Designing a nanobody against a Clostridiaceae lactoylglutathione lyase/epimerase

This site asks a binder to cover hydrophobic side chains while satisfying the polar groups and charges of both signs around them. The target was lactoylglutathione lyase/methylmalonyl-CoA/ethylmalonyl-CoA epimerase from Clostridiaceae, and the binder was a 112-residue nanobody. Every complex was modelled, so structures and binding outcomes alike are predictions rather than measurements.

Target sequence: MIHKRLHHIGVIMPSLEEAEAFMKQFGLEVDHKGYVAPYHAHYIFTKMNENESESPLELLIPTEGVLAQYNKGRGGIHHICYEVDDVQAACDEFVSKGYEMLEKEVSQASPTMKINFVRPKYTHGILVEFMEITEPTEDYLK

Starting nanobody: EVQLVESGGGLVQAGGSLRLSCVASGIRLEDHMMAWYRQPPGNERDWVATIDGDDLSYADSVKGRFTVSRDNAKNTLYLQMNSLEPEDTATYYCWDDNEMIWGQGTLVTVSS

Predicted structure:
């Protein structure tokens, strides 16, 4: 399986105030914001550098659910996400090697974004997301 | 290998009660953050309740009507559902947050 890049690192922050303090501490700027209903969480993607050689952080600010209780409410690094050309193909390859994906079917996270996760058992305890952007004509991620 | 198997779903009249079970194997249920989710027909899966040690948490839509609990000796998670409404109709899933695994689901249909 060939991935395009490490798209982002997902980090759970206990509050918007803490997320903003963290960004100020490291000179990080907002690229775009949104809300992920299945996670009951707001998100902030940080800006990449000028030549796009670094991956953004996805700062997740949950309001309830399992993410709000992550690490006893302290938050922390949650997942890494690889952008791939074809998320179904990436999943099929992993399944053919005996690994399990989190979902049986690829999830439609937005009109243009498909995702799935590998169960951490098969990735050394690291939660790994595969993501495909299917149609760049709709700007749901910015 | 970790498996979660839900049961107890069915058809129930509005105002009625139902208890769902989730039997776990391959883990000690008490050591993990466990949750119930539900997926209404044609909608995304949504969080219902979490149990993590002695800490319980509920979605606003079910507070006061649903109770999550577990029986450590049977390695079984429960969801007691009271005062059921047609809007509670969904497939209910058990979730292990540590293992990141779903059960197969059990269908609850609440008739008006």
């Amino acid at each position: 399986m060939i991935h395009k890049r490490l798209h982002h690192i997902g980090v759970i922050m206990p509050s918007l105030e803490e997320a903003e303090a963290f960004m100020k501490q490291f000179g990080l700027e907002v690229d775009h914001k949104g809300y992920v209903a299945p996670y009951h969480a707001h998100y902030i993607f940080t800006k990449m550098n000028e030549n796009e050689s670094e991956s953004p952080l996805e700062l997740l600010i949950p309001t309830e659910g399992v993410l709000a209780q992550y690490n006893k409410g302290r938050g922390g690094i949650h997942h890494i996400c690889y952008e791939v050309d074809d998320v179904q193909a990436a999943c099929d390859e992993f399944v053919s090697k005996g690994y399990e994906m989190l979902e049986k079917e690829v999830s439609q996270a937005s009109p243009t974004m498909k995702i799935n996760f590998v169960r951490p058992k098969y990735t050394h305890g690291i939660l790994v997301e595969f993501m495909e952007i299917t149609e760049p004509t709709e700007d749901y991620l910015k | 290998e970790v498996q979660l198997v839900e049961s107890g779903g069915g058809l129930v009249q509005a105002g009625g009660s139902l208890r769902l079970s989730c039997v776990a194997s391959g883990i000690r249920l008490e050591d993990h953050m466990m949750a119930w989710y539900r997926q209404p027909p044609g909608n995304e899966r949504d969080w219902v309740a979490t149990i993590d040690g002695d800490d319980l948490s509920y979605a606003d839509s079910v507070k006061g009507r649903f109770t999550v609990s577990r029986d450590n000796a049977k390695n079984t998670l429960y969801l007691q559902m009271n005062s059921l409404e047609p809007e509670d109709t969904a497939t209910y899933y058990c979730w292990d947050d540590n293992e990141m695994i779903w059960g197969q689901g059990t269908l609850v249909t609440v008739s008006s």

Numbering runs sequentially along each chain and follows no antibody scheme. At the start, the binder's Met33 and Thr50 lay against the target helix bearing Val66 and Gln69. Its CDR3 covered the target's Leu102, Pro120 and Leu127 and engaged Arg119, while framework residues reached the target's His40, Glu64, Gly65 and Glu103. Each mutant was built on the best design so far, the working design, and compared with it.

1. The D52Y+E99A mutant was predicted to bind more weakly than the starting design. In CDR3, Glu99 had made a salt bridge and a backbone hydrogen bond with the target's Arg119, and alanine kept neither. In CDR2, Asp52 had only grazed the target's Gln69, and tyrosine merely brushed its Lys72. Losing the hold on Arg119 seemed the likelier cause, although the mutations were not separated.

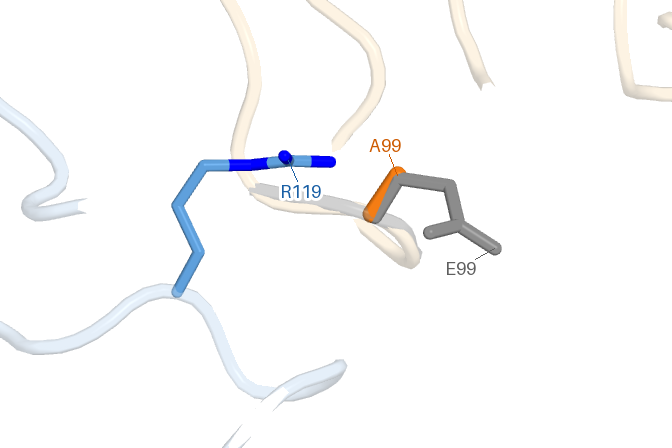
E99A beside the target's Arg119, with the old side chain in gray, the new one in orange and the target residue in blue. Throughout, dashed lines are the polar contacts of just the one model drawn; the description keeps to bonds found in a majority of the models.

2. As a result of T50Q+M100E, predicted affinity fell sharply. Thr50 in CDR2 had rested on the target's Gln69, and Met100 in CDR3 on its Leu102, Pro120 and Leu127. The mutant could not be placed reliably, so its contacts were unknown. A carboxylate is costly to strip of water against such a hydrophobic patch, though the longer side chain at 50 may also have hurt.

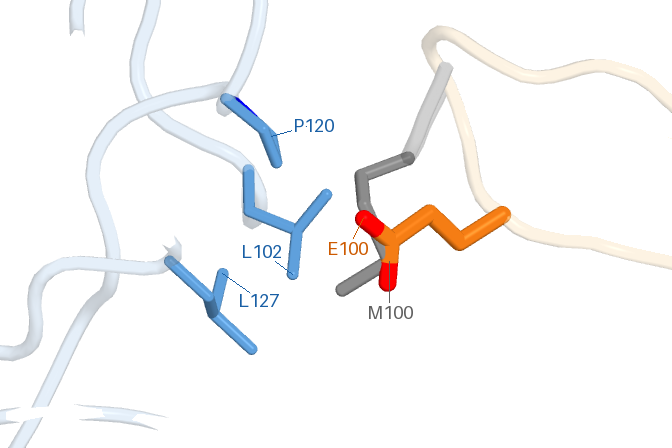
M100E with the target's Leu102, Pro120 and Leu127.

3. Carrying S57V+I101S, the binder was expected to bind about as well as the working design. Val57 in CDR2 packed against the target's Gln69, which serine had hardly reached, while Ser101 in CDR3 gave up isoleucine's packing on Arg119. The binder's Tyr37 gained contact with the target's Val66, and its Asp52 formed a salt bridge with Lys72. However, its Trp95, Glu99 and Trp102 lost, respectively, packing on the target's Leu102, the Arg119 salt bridge and a hydrogen bond to Glu103. These shifts apparently cancelled, and neither mutation was kept.

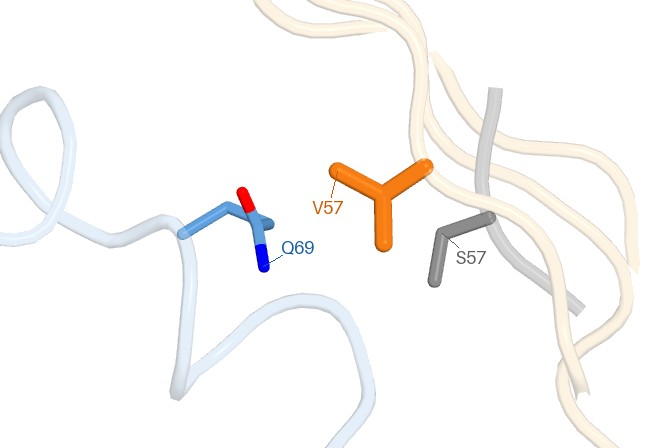
S57V next to the target's Gln69.

4. S57R alone made the binder engage the target better in the model. Arginine's long side chain lay against the target's Gln69, where serine had made only glancing contact. Elsewhere, the binder's Thr50 gained a hydrogen bond to Gln69, Asp52 a salt bridge to the target's Lys72, and Met100 a backbone hydrogen bond to its Arg119. The benefit may therefore have come partly from better seating of the whole interface. This mutant became the working design.

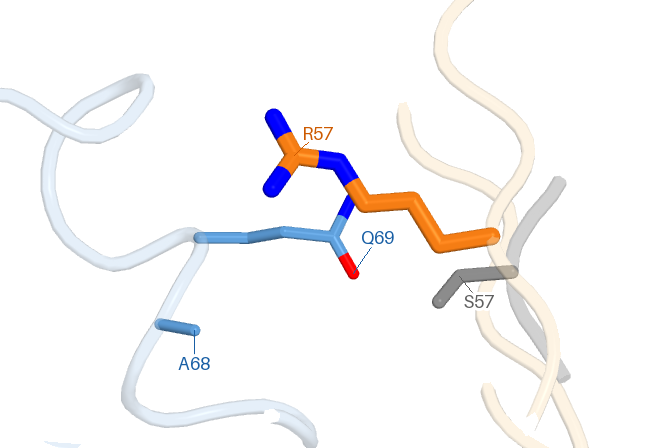
S57R with the target's Ala68 and Gln69.

5. Set against that design, R57T+E99Y was predicted to bind far more weakly. It removed both the arginine lying on the target's Gln69 and the glutamate paired with its Arg119. No trustworthy pose emerged to show what replaced them. Threonine lacks arginine's reach and tyrosine lacks glutamate's charge, so both parts of the interface plausibly suffered.

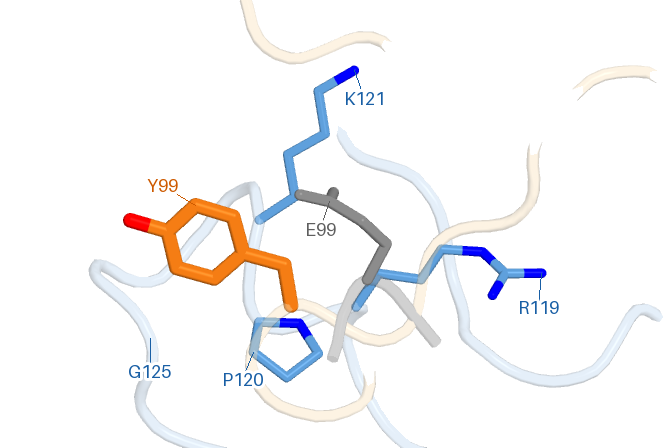
E99Y among the target's Arg119, Pro120, Lys121 and Gly125.

6. With W95L+M100E, much of the computed affinity was lost. In CDR3, Trp95 had covered the target's Leu102, whereas leucine met its Val66. Glu100 kept most of methionine's contacts but no longer reached the target's Leu127. The binder's Tyr37 gained packing and a hydrogen bond at Val66, but its Arg45, Asp46 and Glu99 lost polar links to the target's Glu103, His40 and Arg119, respectively. A smaller side chain and a new acid over the hydrophobic patch may have shifted the binder.

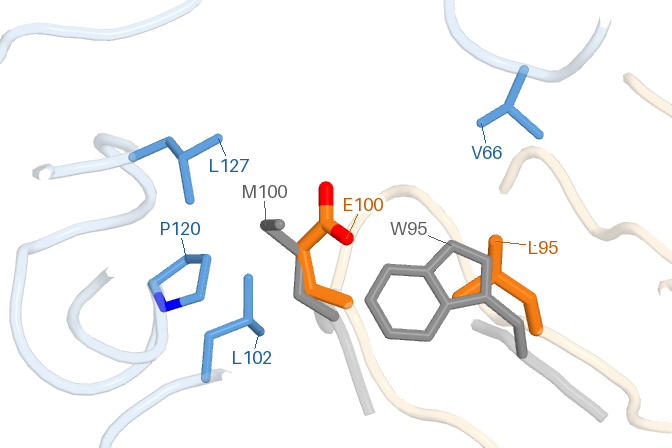
W95L+M100E with the target's Val66, Leu102, Pro120 and Leu127.

7. Carrying T50S+L56P, both in CDR2, the binder was predicted to bind better than the working design. Ser50 kept the hydrogen bond to the target's Gln69 while shedding threonine's packing. Neither leucine nor proline at 56 made lasting contact, yet the neighbouring Asp55 gained a backbone hydrogen bond to Gln69. Proline restricts the backbone and may have shaped the loop favorably, though serine could have contributed too. Both mutations were carried forward.

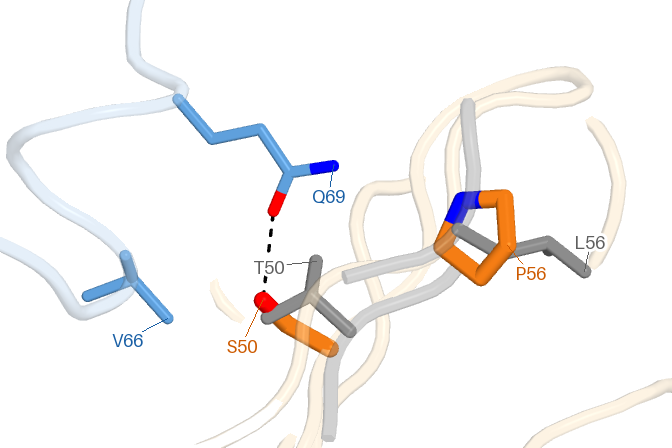
T50S+L56P with the target's Val66 and Gln69.

8. D55N made the binder's modelled hold on the target worse. Aspartate and asparagine at this CDR2 position made the same backbone hydrogen bond to the target's Gln69, so the contacts did not explain the result. Because the swap preserves size while removing a negative charge, a longer-range electrostatic effect was one possibility.

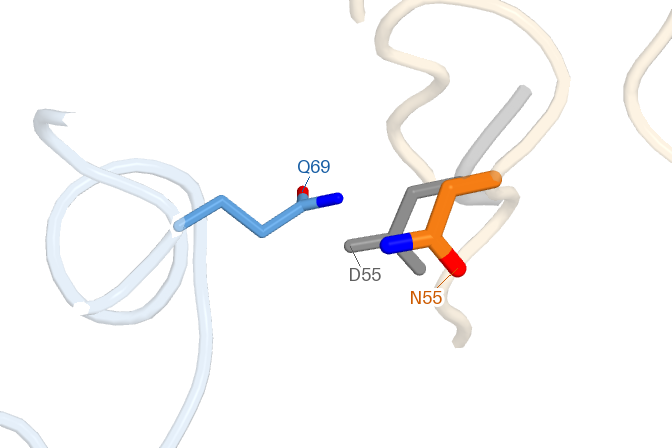
D55N beside the target's Gln69.

9. The S50R+I101P mutant came out far weaker than the working design in the prediction. Ser50 had hydrogen-bonded to the target's Gln69 and Ile101 had leaned on its Arg119, but the mutant's placement was too uncertain to read new contacts. Arginine may have been too large at 50, and proline, which has no backbone NH, may have distorted CDR3.

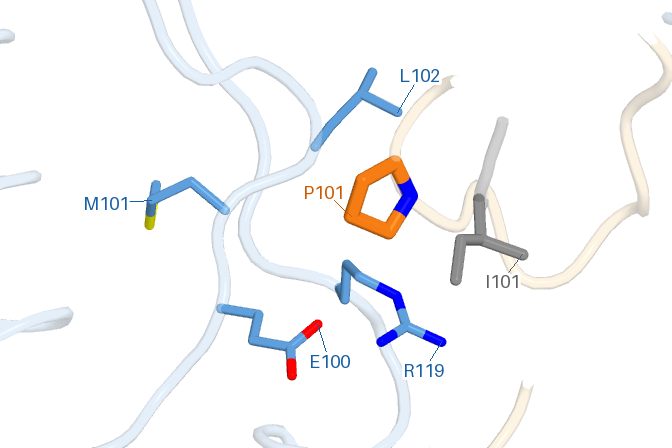
I101P, overlaid on the earlier design's pose, with the target's Glu100, Met101, Leu102 and Arg119.

10. As a result of D97Y+M100Y, both in CDR3, predicted affinity dropped. Tyr97 kept aspartate's contact with the target's Val66 and added Tyr70. Tyr100 covered the same patch as methionine and also reached the target's Phe117. Meanwhile, the binder's Asp52 lost its salt bridge to Lys72 of the target. Accommodating the rings may have disturbed CDR2, costing more than the extra packing returned.

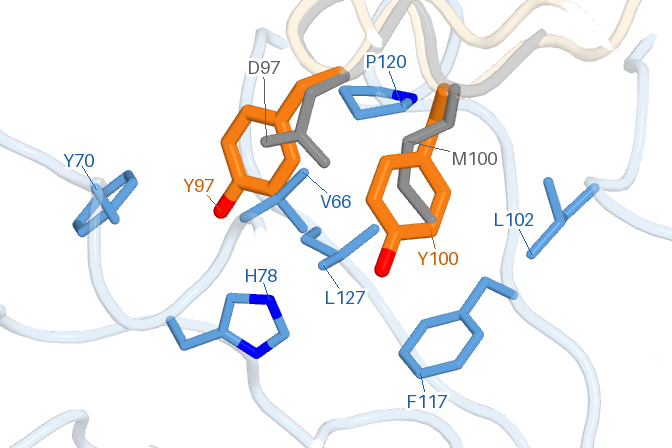
D97Y+M100Y with the target's Val66, Tyr70, Leu102, Phe117, Pro120 and Leu127.

11. Carrying D55Y+R57L, the binder was expected to bind far worse than the working design. Tyr55 retained the backbone hydrogen bond to the target's Gln69, and Leu57 lay against that residue as arginine had, so the contacts offered no explanation. Both mutations removed a charge from CDR2, and the result was at least consistent with the cost of neutralizing Asp55 in D55N.

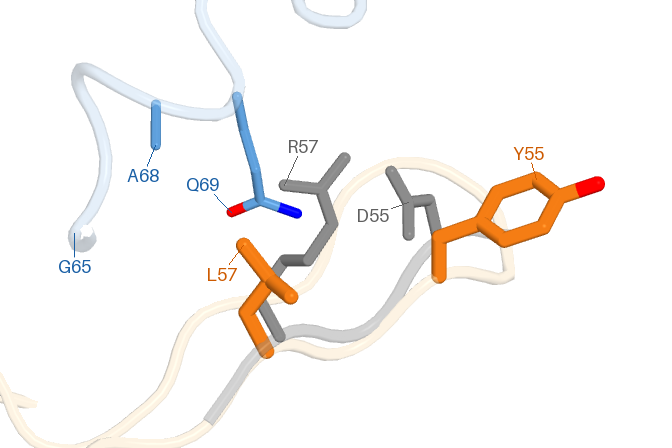
D55Y+R57L with the target's Gly65, Ala68 and Gln69.

12. In the model, I51P+D52Y made the nanobody a much poorer binder. In CDR2, Ile51 had only skimmed the target's Gln69, whereas Asp52 had packed against it and paired with the target's Lys72. The mutant had no dependable pose. Tyrosine could not supply that salt bridge, and proline may have disrupted the strand leading into the loop.

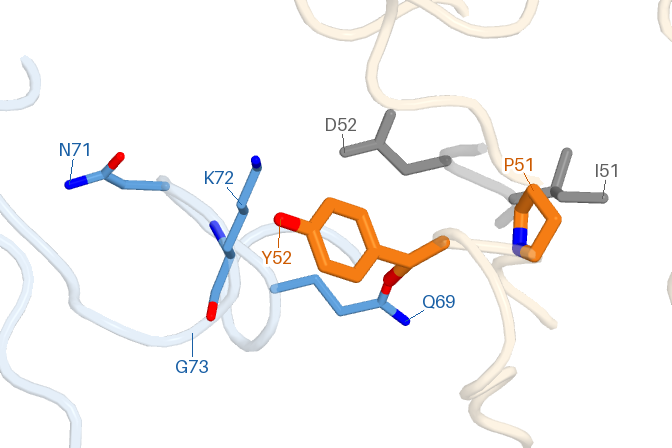
I51P+D52Y with the target's Gln69, Asn71, Lys72 and Gly73.

13. The I101M mutant and the working design were predicted to bind about equally. Methionine rested on the target's Arg119 just as isoleucine had, which suggested that this CDR3 contact did not depend on an exact side-chain shape. Ile101 stayed.

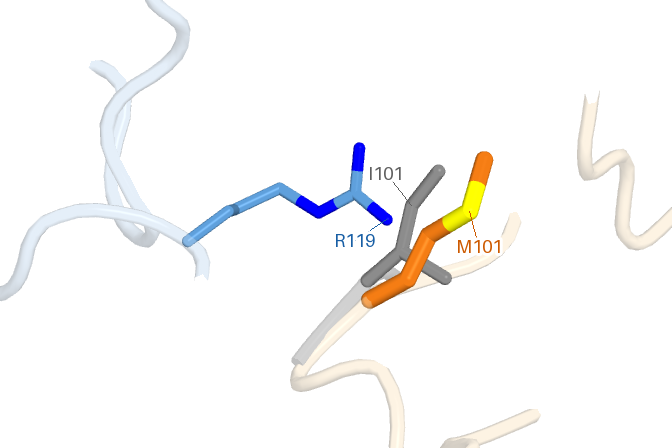
I101M next to the target's Arg119.

14. With M33L+M100K, computed affinity rose. Leu33 in CDR1 preserved methionine's packing on the target's Val66 and Gln69. Lys100 still covered the target's Leu102, Pro120 and Leu127, and made a backbone hydrogen bond to Arg119 that Met100 by then lacked. The binder's Asp52 also gained packing on the target's Lys72. Lysine's long hydrocarbon stem may have stood in for methionine while its charged tip stayed solvated. Neither mutation was tested alone, and both joined the working design.

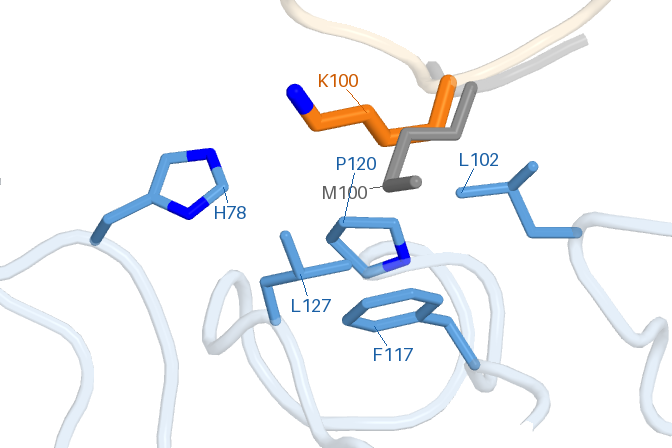
M100K with the target's His78, Leu102, Phe117, Pro120 and Leu127.

15. Carrying A35I+S50M, the binder was predicted to bind far worse than the working design. Ile35 in CDR1 pressed on the target's Val66, which alanine had scarcely touched. Met50 traded serine's hydrogen bond for packing on the target's Gly65, Val66 and Gln69. The binder's Leu33 lost its helix contacts, and its Trp47 moved from the target's Glu64 to His40 and Val66. The added bulk seemed to have displaced a fit that was already snug.

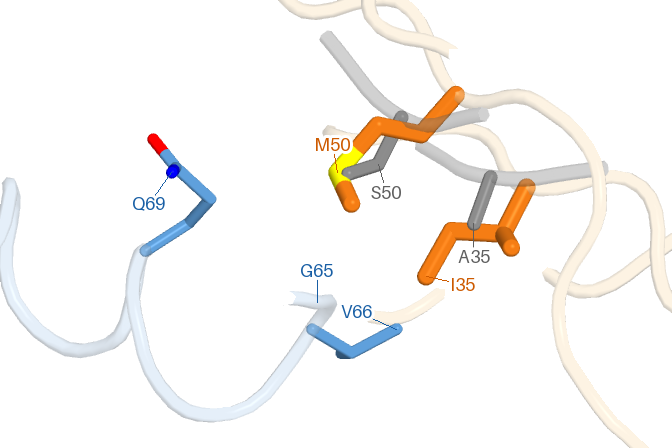
A35I+S50M with the target's Gly65, Val66 and Gln69.

16. A35Y+R57N left the binder with much weaker predicted binding. It put a large ring where Ala35 had sat near the target's Val66, and shortened the side chain that had lain on its Gln69. Without a reliable pose, crowding at 35 and lost reach at 57 remained plausible but unconfirmed explanations.

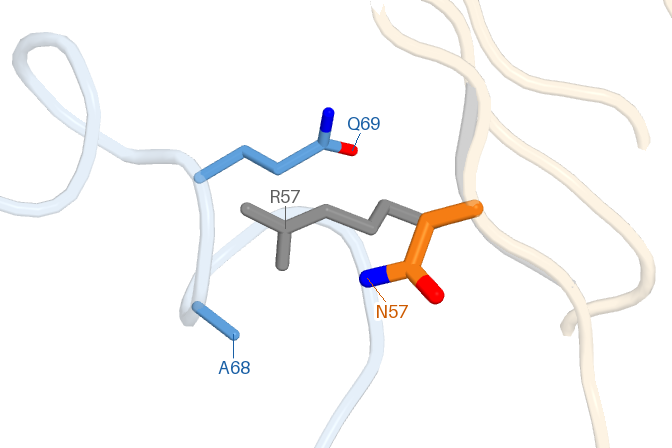
R57N, overlaid on the earlier design's pose, with the target's Ala68 and Gln69.

The best design overall was mutant 14, which carried M33L+T50S+L56P+S57R+M100K. It was predicted to bind far better than the start, and its interface was modelled with confidence.

Final nanobody: EVQLVESGGGLVQAGGSLRLSCVASGIRLEDHLMAWYRQPPGNERDWVASIDGDDPRYADSVKGRFTVSRDNAKNTLYLQMNSLEPEDTATYYCWDDNEKIWGQGTLVTVSS

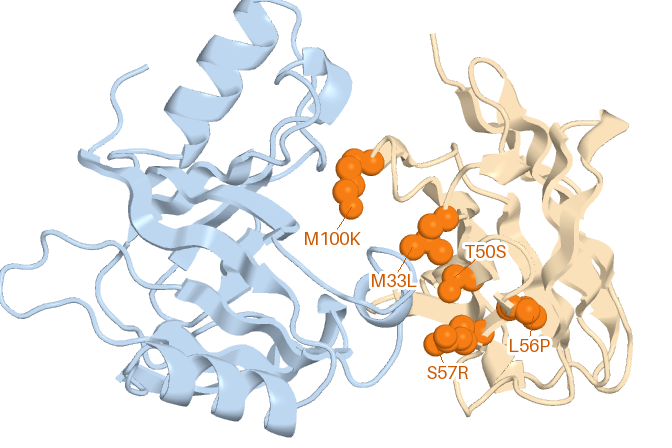
The final complex, with the target in pale blue, the binder in pale orange and side chains that differ from the start as orange spheres.

Around the target's Val66, Gln69 and Lys72, the predictions favored a binder with aliphatic Leu33, small Ala35 and Ser50, acidic Asp52 and Asp55, Pro56 within the loop, and the long side chain of Arg57. Of these preferences, only Arg57 and Asp55 were isolated by single mutations.

Over the target's Leu102, Pro120 and Leu127, they favored the binder's aromatic Trp95 and a long, flexible residue at 100, lysine or methionine. The target's Arg119 was met by the binder's acidic Glu99 and by either isoleucine or methionine at 101. In the framework, Arg45 and Trp102 held the target's Glu103, Asp46 bonded to its His40, and Trp47 covered its Glu64 and Gly65. The binder's Asp60 remained close to that Glu64, a like-charge pairing that no mutant tested.

The predictions disfavored neutralizing the binder's Asp55. On the less direct evidence of paired mutations, they also disfavored bulk at 35 or 50, glutamate at 100, tyrosines at 97 and 100 together, proline at 51 or 101, and replacing Asp52, Arg57 or Glu99. Extra packing was not enough when it came at the expense of existing contacts.